The target is Ferredoxin 7 from Parabasalia.

Target sequence: MLASISRSAVKIHWTGKGCDKIVEGHNGETLLKIAERNKLPLPNACEGNRACATCQVYVNKGGDLLNEISDAEYDTLDYAVDLREQSRLACTCVLQTDDGEMDVVIPERCRNIDVSEFKKKKSIL

Starting binder sequence: SKKEMNLLIEYLIEDIIKVMIKQGLPERVMIRIMNAMAMIVKRTPDRRKAFHKLMMIKENVEQYEKNKGLRKKRRARHQ

Here is the predicted structure of the unmutated complex.
Amino acid sequence: MLASISRSAVKIHWTGKGCDKIVEGHNGETLLKIAERNKLPLPNACEGNRACATCQVYVNKGGDLLNEISDAEYDTLDYAVDLREQSRLACTCVLQTDDGEMDVVIPERCRNIDVSEFKKKKSIL
Amino acid sequence: SKKEMNLLIEYLIEDIIKVMIKQGLPERVMIRIMNAMAMIVKRTPDRRKAFHKLMMIKENVEQYEKNKGLRKKRRARHQ
């Protein structure tokens, strides 16, 4: 597929964490790669190895344009923060088409406990 | 200091393992998380950044029990 103006693409509307953008995605690309290419504020603590749920997104429209959820993705989503019915892991969501529209929400996430708070907890030791 | 941060990282990993056991994560999931933590430590030379990535994993693991009901619903619907 040539990267030309005539090439069909999935139009993906990303919202959340101060983001409000429509970007393009193509067959075979992961939502994580699309987000990284477009510098969207999607966390990825485990660099896409599917072992952590930090790349969780909510796919509100267009989930049928993605691969089906595998058992491995379900296992990781089992410990996602604020898990929802439309939750997916962006690192395992692969576009199956070059056409259509999607709405993807980047979840708002509680800030991690900082170093000082953790040290306070461990000082009981 | 870098030595202090390494000690805090070791404590944090131990704490995450205790949380996984307390939450009742399946062995296969615990192994995957342990491998991810090892990879974070190996690939993140900035010790403060590694600490923050591990804190994100801890927050995730703490959700396992809370997600039990929705987990069952999502898996049943997939059938």

All structures and binding effects here are model predictions, and experiments might show something different.

If F51Q+M55D+Q63R+Y64R is introduced, the predicted verdict is weaker binding. In the starting binder, F51 and M55 of helix 3 cover the target's I113, V115 and F118, while Q63 and Y64 lie along the target loop from D78 to V81. The candidate cannot be placed reliably on the target, so its new contacts are unknown. Making both patches more polar at once plausibly costs too much nonpolar contact. The starting sequence remains the working design.

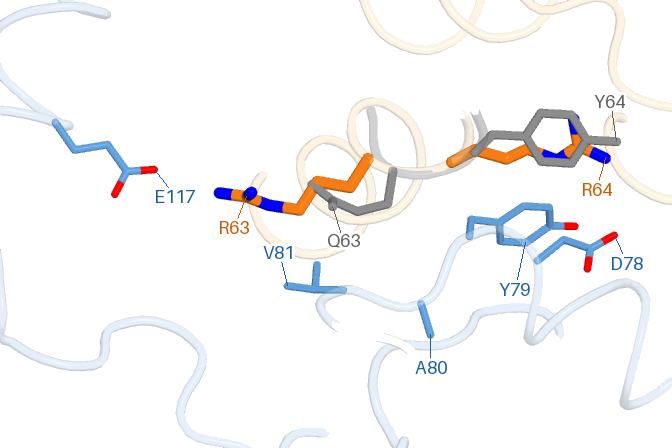
Q63R+Y64R near target D78, Y79 and V81, with old side chains in gray, new ones in orange and target residues in blue. Here and below, any dashes link polar atoms that lie close in one sampled model; some don't hold up in repeat predictions, and the text doesn't count them.

Against the target, Y11E+M34Y+M55L makes for an essentially unchanged binder in the prediction. On helix 1, E11 trades the tyrosine's packing against target F118 and K122 for a salt bridge to K122. Binder L55 meets target I113 as methionine did, and position 34 has no lasting contact either way. The exchanges may roughly cancel, and none is kept.

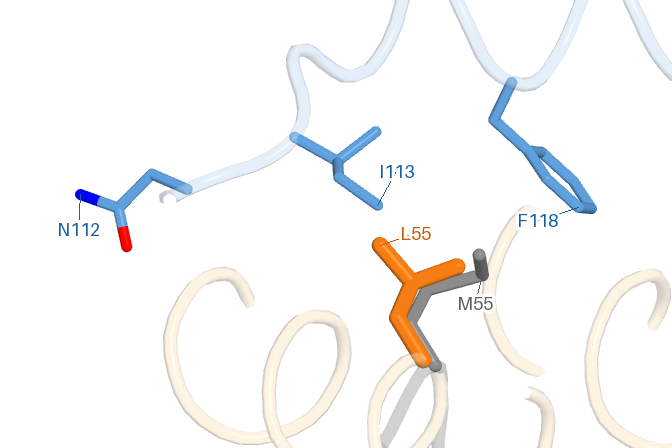
M55L beside target N112, I113 and F118.

Swap in D15Y+K73G+R74E and the design ends up a weaker predicted binder. Binder D15 and K73 only graze the target, but R74 rests against target Y74, L83 and E85 and hydrogen-bonds to the nearby backbone. No dependable arrangement emerges for the candidate, which is dropped. Glutamate at 74 could repel target E85, and glycine could destabilize helix 3.

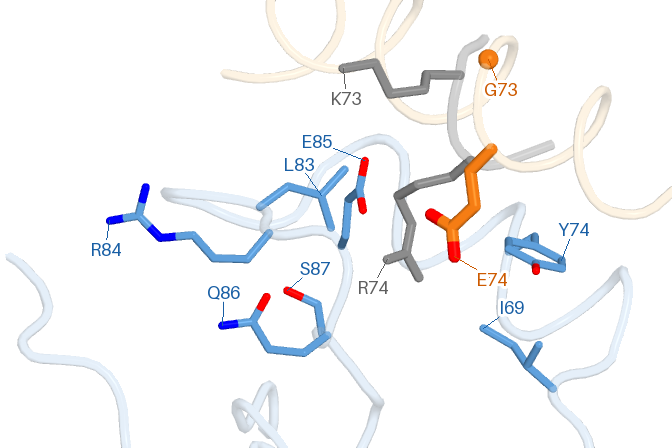
R74E+K73G near target Y74, L83, R84 and E85.

For the I40V+E59D+Y64D variant, the interface is computed to bind worse. Binder I40 lightly brushes target A45 and C46, E59 pairs with target R109, and Y64 leans on target D78 and Y79. The new geometry is uncertain. One reasonable suspect is Y64D, which removes a ring and puts a negative charge beside target D78, though it is not tested alone. The working design stays.

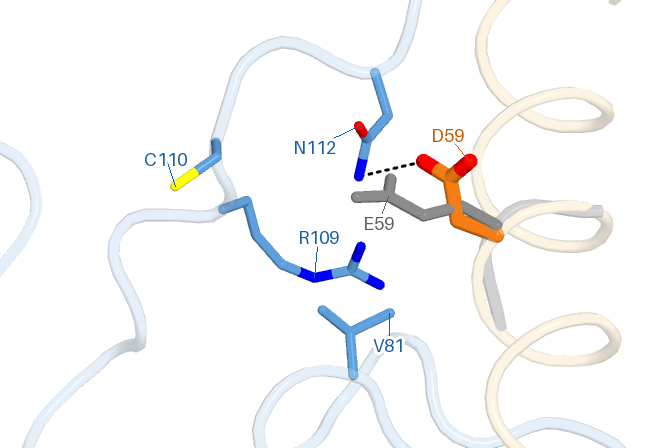
E59D near target V81 and R109.

With Y11L+H52E+N60D+Q63A, the binder's predicted hold on the target is about the same. Binder D60 gains hydrogen bonds to the backbone of target A53 and T54, and forms a salt bridge with target R109 where asparagine made a hydrogen bond. Binder L11 still meets target F118, and E52 makes no stable contact. Binder A63, however, gives up target Y79 and A80. Gains and losses may offset each other, and the mutations are not retained.

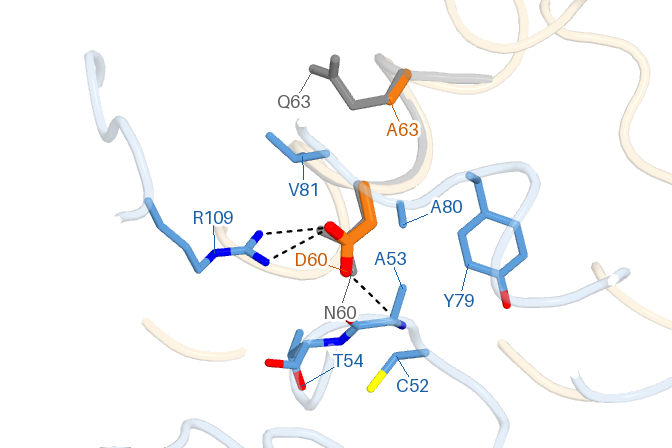
N60D+Q63A among target A53, T54, Y79, V81 and R109.

If Q63S+L70F+R74L is introduced, the predicted verdict is improvement. Binder F70 lays a larger, aromatic surface against target L83, R84 and E85. Binder L74 loses arginine's hydrogen bonds to that loop but preserves the packing, and makes a backbone hydrogen bond with target Y74. The small S63 largely withdraws from the interface. Nonpolar coverage around target L83 may suit this site, although the credit belongs to the set. This becomes the working design.

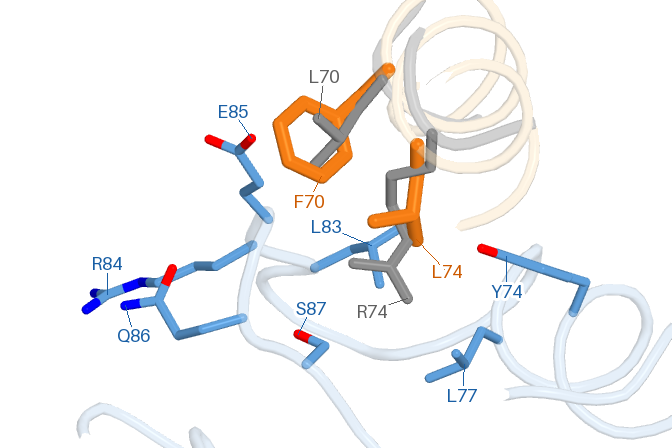
R74L+L70F against target Y74, L83, R84 and E85.

Against the target, F51Y+R71K+L74N makes for a worse predicted binder. In the working design, F51 touches target V115 and F118, R71 pairs with target D78, and L74 covers target Y74 and L83. The candidate's placement is too uncertain to read contacts from. Lysine preserves the charge at 71, but asparagine at 74 is more polar than leucine and less suited to a helix, which may contribute. All three are discarded.

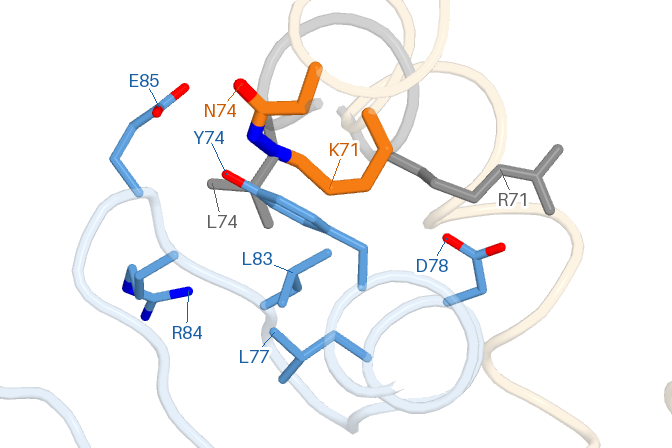
L74N+R71K near target Y74, D78 and L83.

Swap in L8Q+I33K+H78N and the binder is expected to end up weaker. Binder L8 nestles against target F118, K119 and L125, I33 against target Y79, and H78 against target I69 and Y74. There is no trustworthy model of the replacements at the interface. Putting glutamine and lysine where hydrophobic side chains faced aromatic rings probably makes those surfaces costlier to bury. The working design is retained.

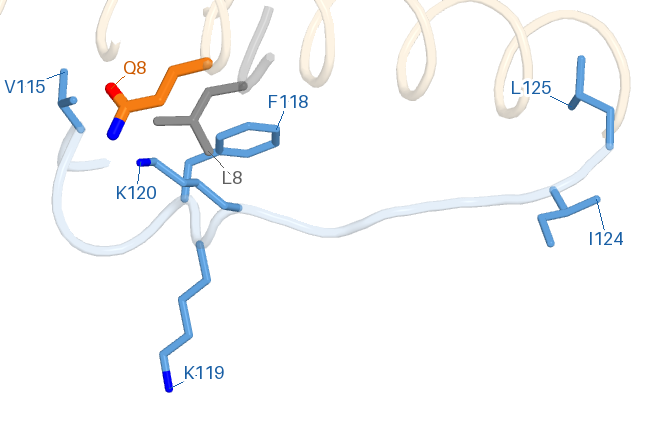
L8Q near target F118, K119 and L125.

For the S63M+F70L+L74R variant, the modelled interface binds worse. Binder M63 reaches target A80 and V81, while positions 70 and 74 return to their starting residues. L70 loses touch with target E85, and R74 keeps leucine's packing partners without its backbone hydrogen bond to target Y74. This suggests that the F70 and L74 pair contributed to the earlier gain, though M63 complicates the comparison. The candidate is set aside.

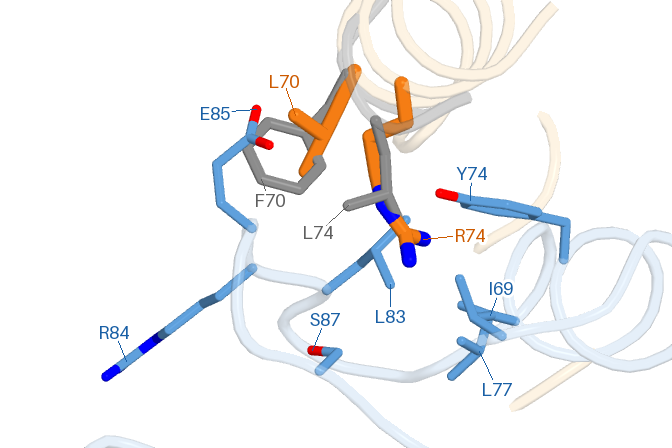
L74R+F70L beside target Y74, L83 and E85.

With E59N+F70L+R77K, the computed hold on the target is essentially unchanged. Binder position 59 makes only glancing contact before and after, and K77 preserves arginine's salt bridge to target E85. Binder L70 again loses target E85 but still covers L83 and R84, so the ring at 70 appears dispensable here. The working design stays as it is.

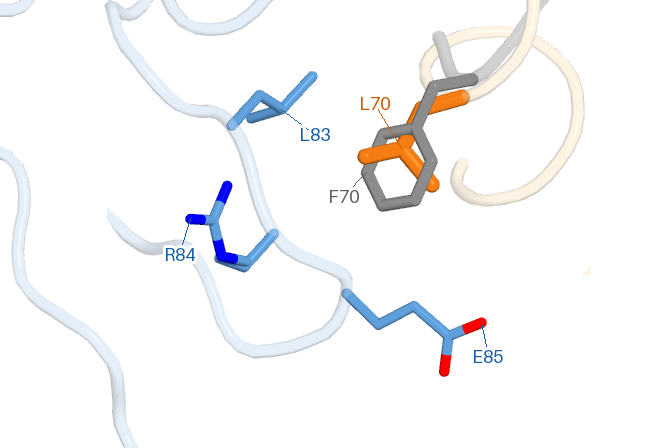
F70L against target L83, R84 and E85.

If M39F+K58Y+N60D+R71S is introduced, binding is predicted to improve. On helix 2, F39 reaches target E47, where methionine made little contact with anything. Binder Y58 removes a positive charge that sat near target K121. Binder D60 again engages the backbone of target A53 and T54 and pairs with R109, a natural setting for a carboxylate. Binder S71 replaces a salt bridge to target D78 with a hydrogen bond. Since N60D also appeared in a neutral candidate, it may not suffice alone. All four mutations enter the working design.

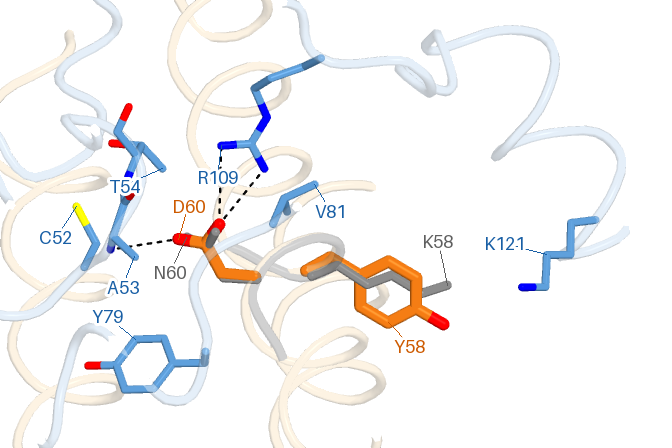
N60D+K58Y with target A53, T54, R109 and K121.

Against the target, M55Y+D60V+H78I makes for a far worse binder in the prediction. Binder M55 had rested on target I113 and H78 on target Y74, while D60 tied together target A53, T54 and R109. No convincing complex is obtained. Valine cannot supply the polar bonds of aspartate, which is a likely cost, and a rigid tyrosine at 55 may also fit poorly. Nothing is carried forward.

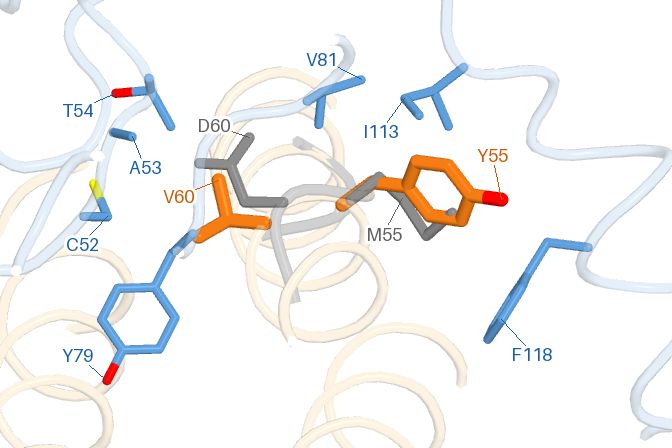
D60V+M55Y near target A53, T54, Y79 and I113.

Swap in V29T+E59D+H78K and the design ends up a stronger predicted binder. Shortening the acid at binder position 59 moves its salt bridge from target R109 to R111. With binder D60 already engaging R109, each acid now has its own arginine, which may explain the gain. Binder T29 stays against target Y79, K78 mostly lets go of target Y74, and R32 loses its salt bridge to target D75. The candidate becomes the working design.

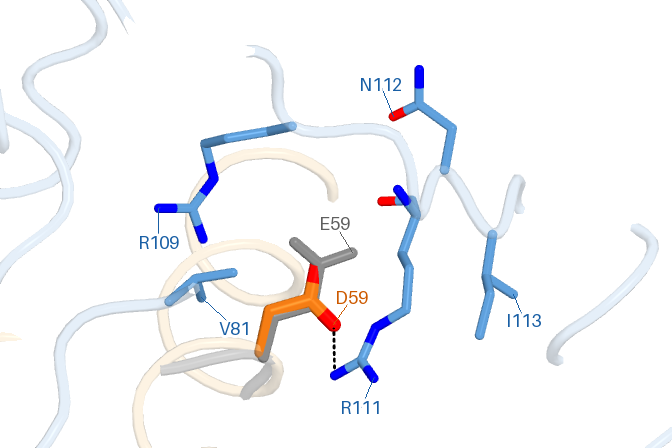
E59D with target V81, R109 and R111.

For the E62A+N67D+F70H variant, the interface is predicted to bind far worse. Binder E62 had paired with target R111, F70 had covered target L83, and N67 had hydrogen-bonded to the backbone of target D78 and A80. The new contacts cannot be established. Aspartate lacks asparagine's side-chain hydrogen-bond donor and would bring a like charge close to target D78, so N67D is a plausible cause, alongside the other two changes. The candidate is rejected.

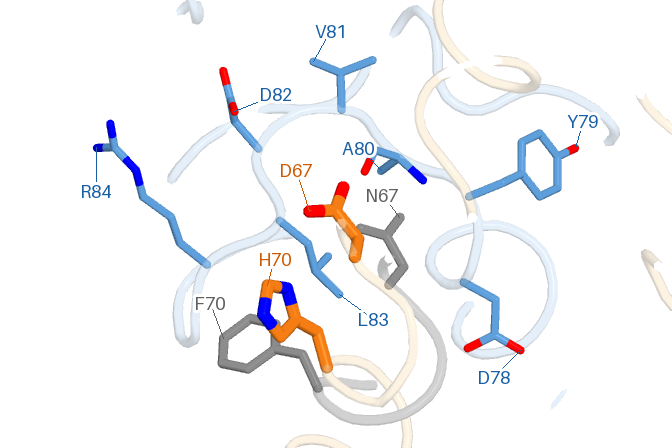
N67D+F70H along target D78, A80 and L83.

With L7Y+L8F+N67Y, the binder's predicted hold loosens sharply. Binder L7 and L8 had met target L125, with L8 also against target F118 and K119, and N67 had fitted closely against the target loop at D78 and A80. The candidate has no well-defined position on the target. Three bulky rings may crowd these sites, and a second large drop involving position 67 suggests that its small amide matters. The working design stands.

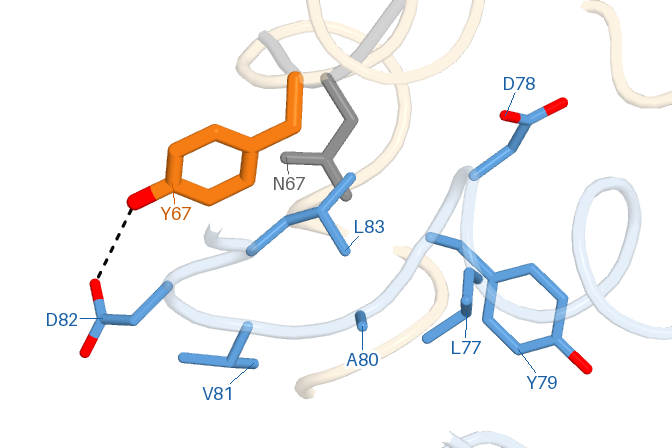
N67Y beside target D78, A80 and L83.

If F51N+F70I+R77K is introduced, the predicted verdict is little change. Binder N51 keeps target V115 but loses F118, which binder M55 now touches, perhaps in compensation. Binder I70 still covers target L83 and R84, and K77 maintains the salt bridge to target E85. Neither phenylalanine seems essential in this combination, but the mutations are not adopted.

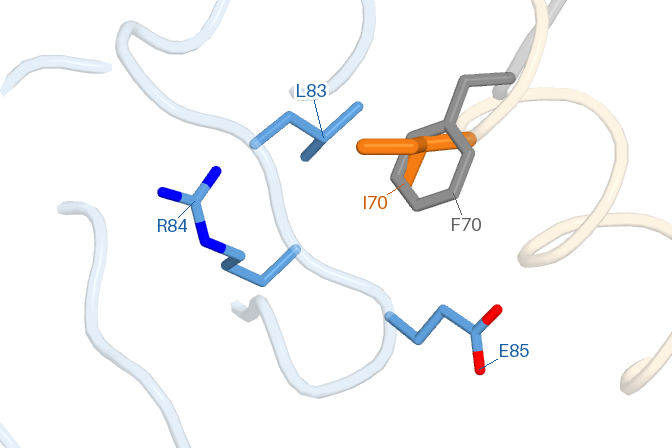
F70I beside target L83, R84 and E85.

Against the target, D60E+F70L+S71R makes for a binder of similar predicted strength. Binder E60 reaches the backbone of target A53 and T54 and contacts C52, but lacks the salt bridge to target R109. Binder R71 regains its salt bridge to target D78, while L70 gives up target E85. Position 60 seems to accommodate either acid in these surroundings. The working design is kept.

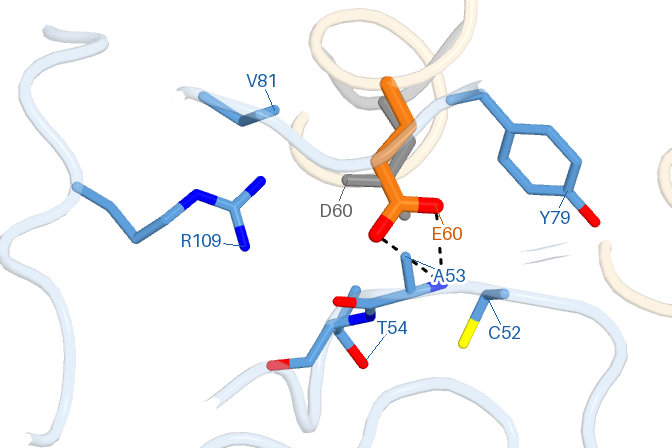
D60E among target C52, A53, T54 and R109.

Swap in F39M+D60N+E62Q+F70L and the binder is computed to end up weaker. Binder M39 no longer reaches target E47, and L70 retains only target L83. Binder N60 still hydrogen-bonds to the target backbone, but neutralizing positions 60 and 62 removes their salt bridges to target R109 and R111. Reduced charge pairing and thinner packing may add up to the loss. This candidate is left behind.

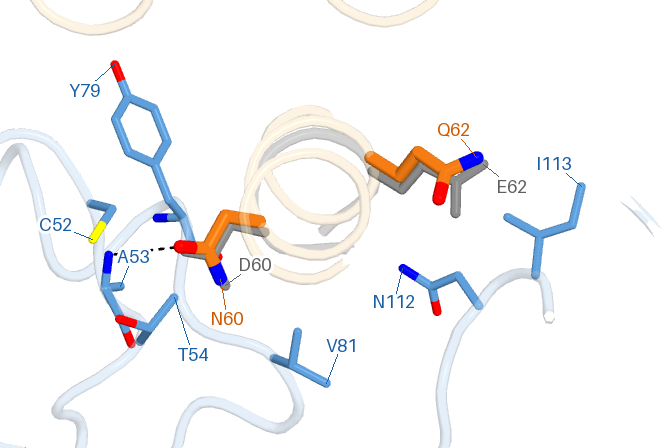
D60N+E62Q near target A53, Y79, N112 and I113.

For the L25F+R32K+M37L variant, the interface is predicted to bind better. In a binder loop, F25 reaches target Y79, whereas leucine had no consistent partner. Binder K32 settles against target A51 and hydrogen-bonds to T76, both of which arginine only skimmed. Position 37 still makes no steady target contact, so contacts do not explain any effect it has. Binder Y64 also regains target Y79, and fuller enclosure of that ring may help outweigh the lost salt bridge between binder E62 and target R111. All three mutations are kept.

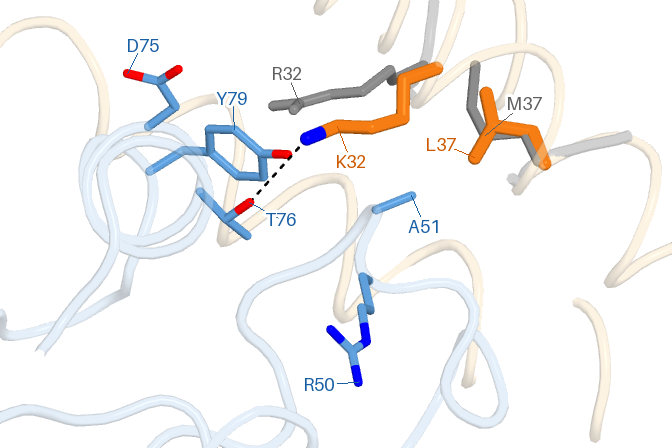
R32K+M37L with target A51, D75, T76 and Y79.

This working design is the best overall, with a confidently modelled interface and far better predicted binding than the start. It carries L25F+V29T+R32K+M37L+M39F+K58Y+E59D+N60D+Q63S+L70F+R71S+R74L+H78K.

Final binder sequence: SKKEMNLLIEYLIEDIIKVMIKQGFPERTMIKIMNALAFIVKRTPDRRKAFHKLMMIYDDVESYEKNKGFSKKLRARKQ

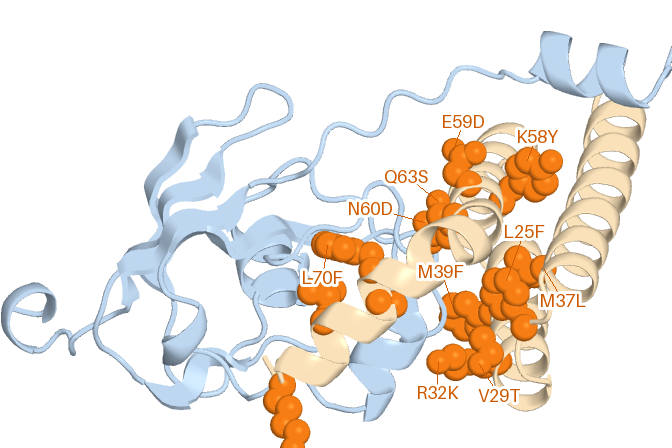
The whole final complex, with the target in pale blue, the binder in pale orange and side chains that differ from the start as orange spheres.

The predictions favor a binder that combines well-placed polar groups with several nonpolar patches, although every preference is inferred from mutations made in groups. At binder position 60 they favor an acid that can reach the backbone of target A53 and T54, with aspartate also pairing with target R109. At 67 they favor keeping asparagine against the backbone of target D78 and A80.

Around these anchors, binder F25, T29, I33 and Y64 enclose target Y79, while binder I40, M56 and I57 cover the target's P43, A45, C46, C52 and T54. Target L83 is suited by leucine at binder position 74 and a hydrophobic residue at 70, where phenylalanine, leucine and isoleucine can all serve. Binder L8, L12, F51 and M55 cover the target patch of I113, V115 and F118, with some latitude at 51 and neighboring contact position 11. Elsewhere the charges are complementary: binder R28, K53, R75 and R77 meet the target's acidic E47, D75, D78 and E85, and binder D59 lies against target R111.

The predictions disfavor combinations that put valine at binder position 60, replace N67, place acids at 64 or 74 beside the target's own acids, or make the hydrophobic residues at 8 and 33 polar.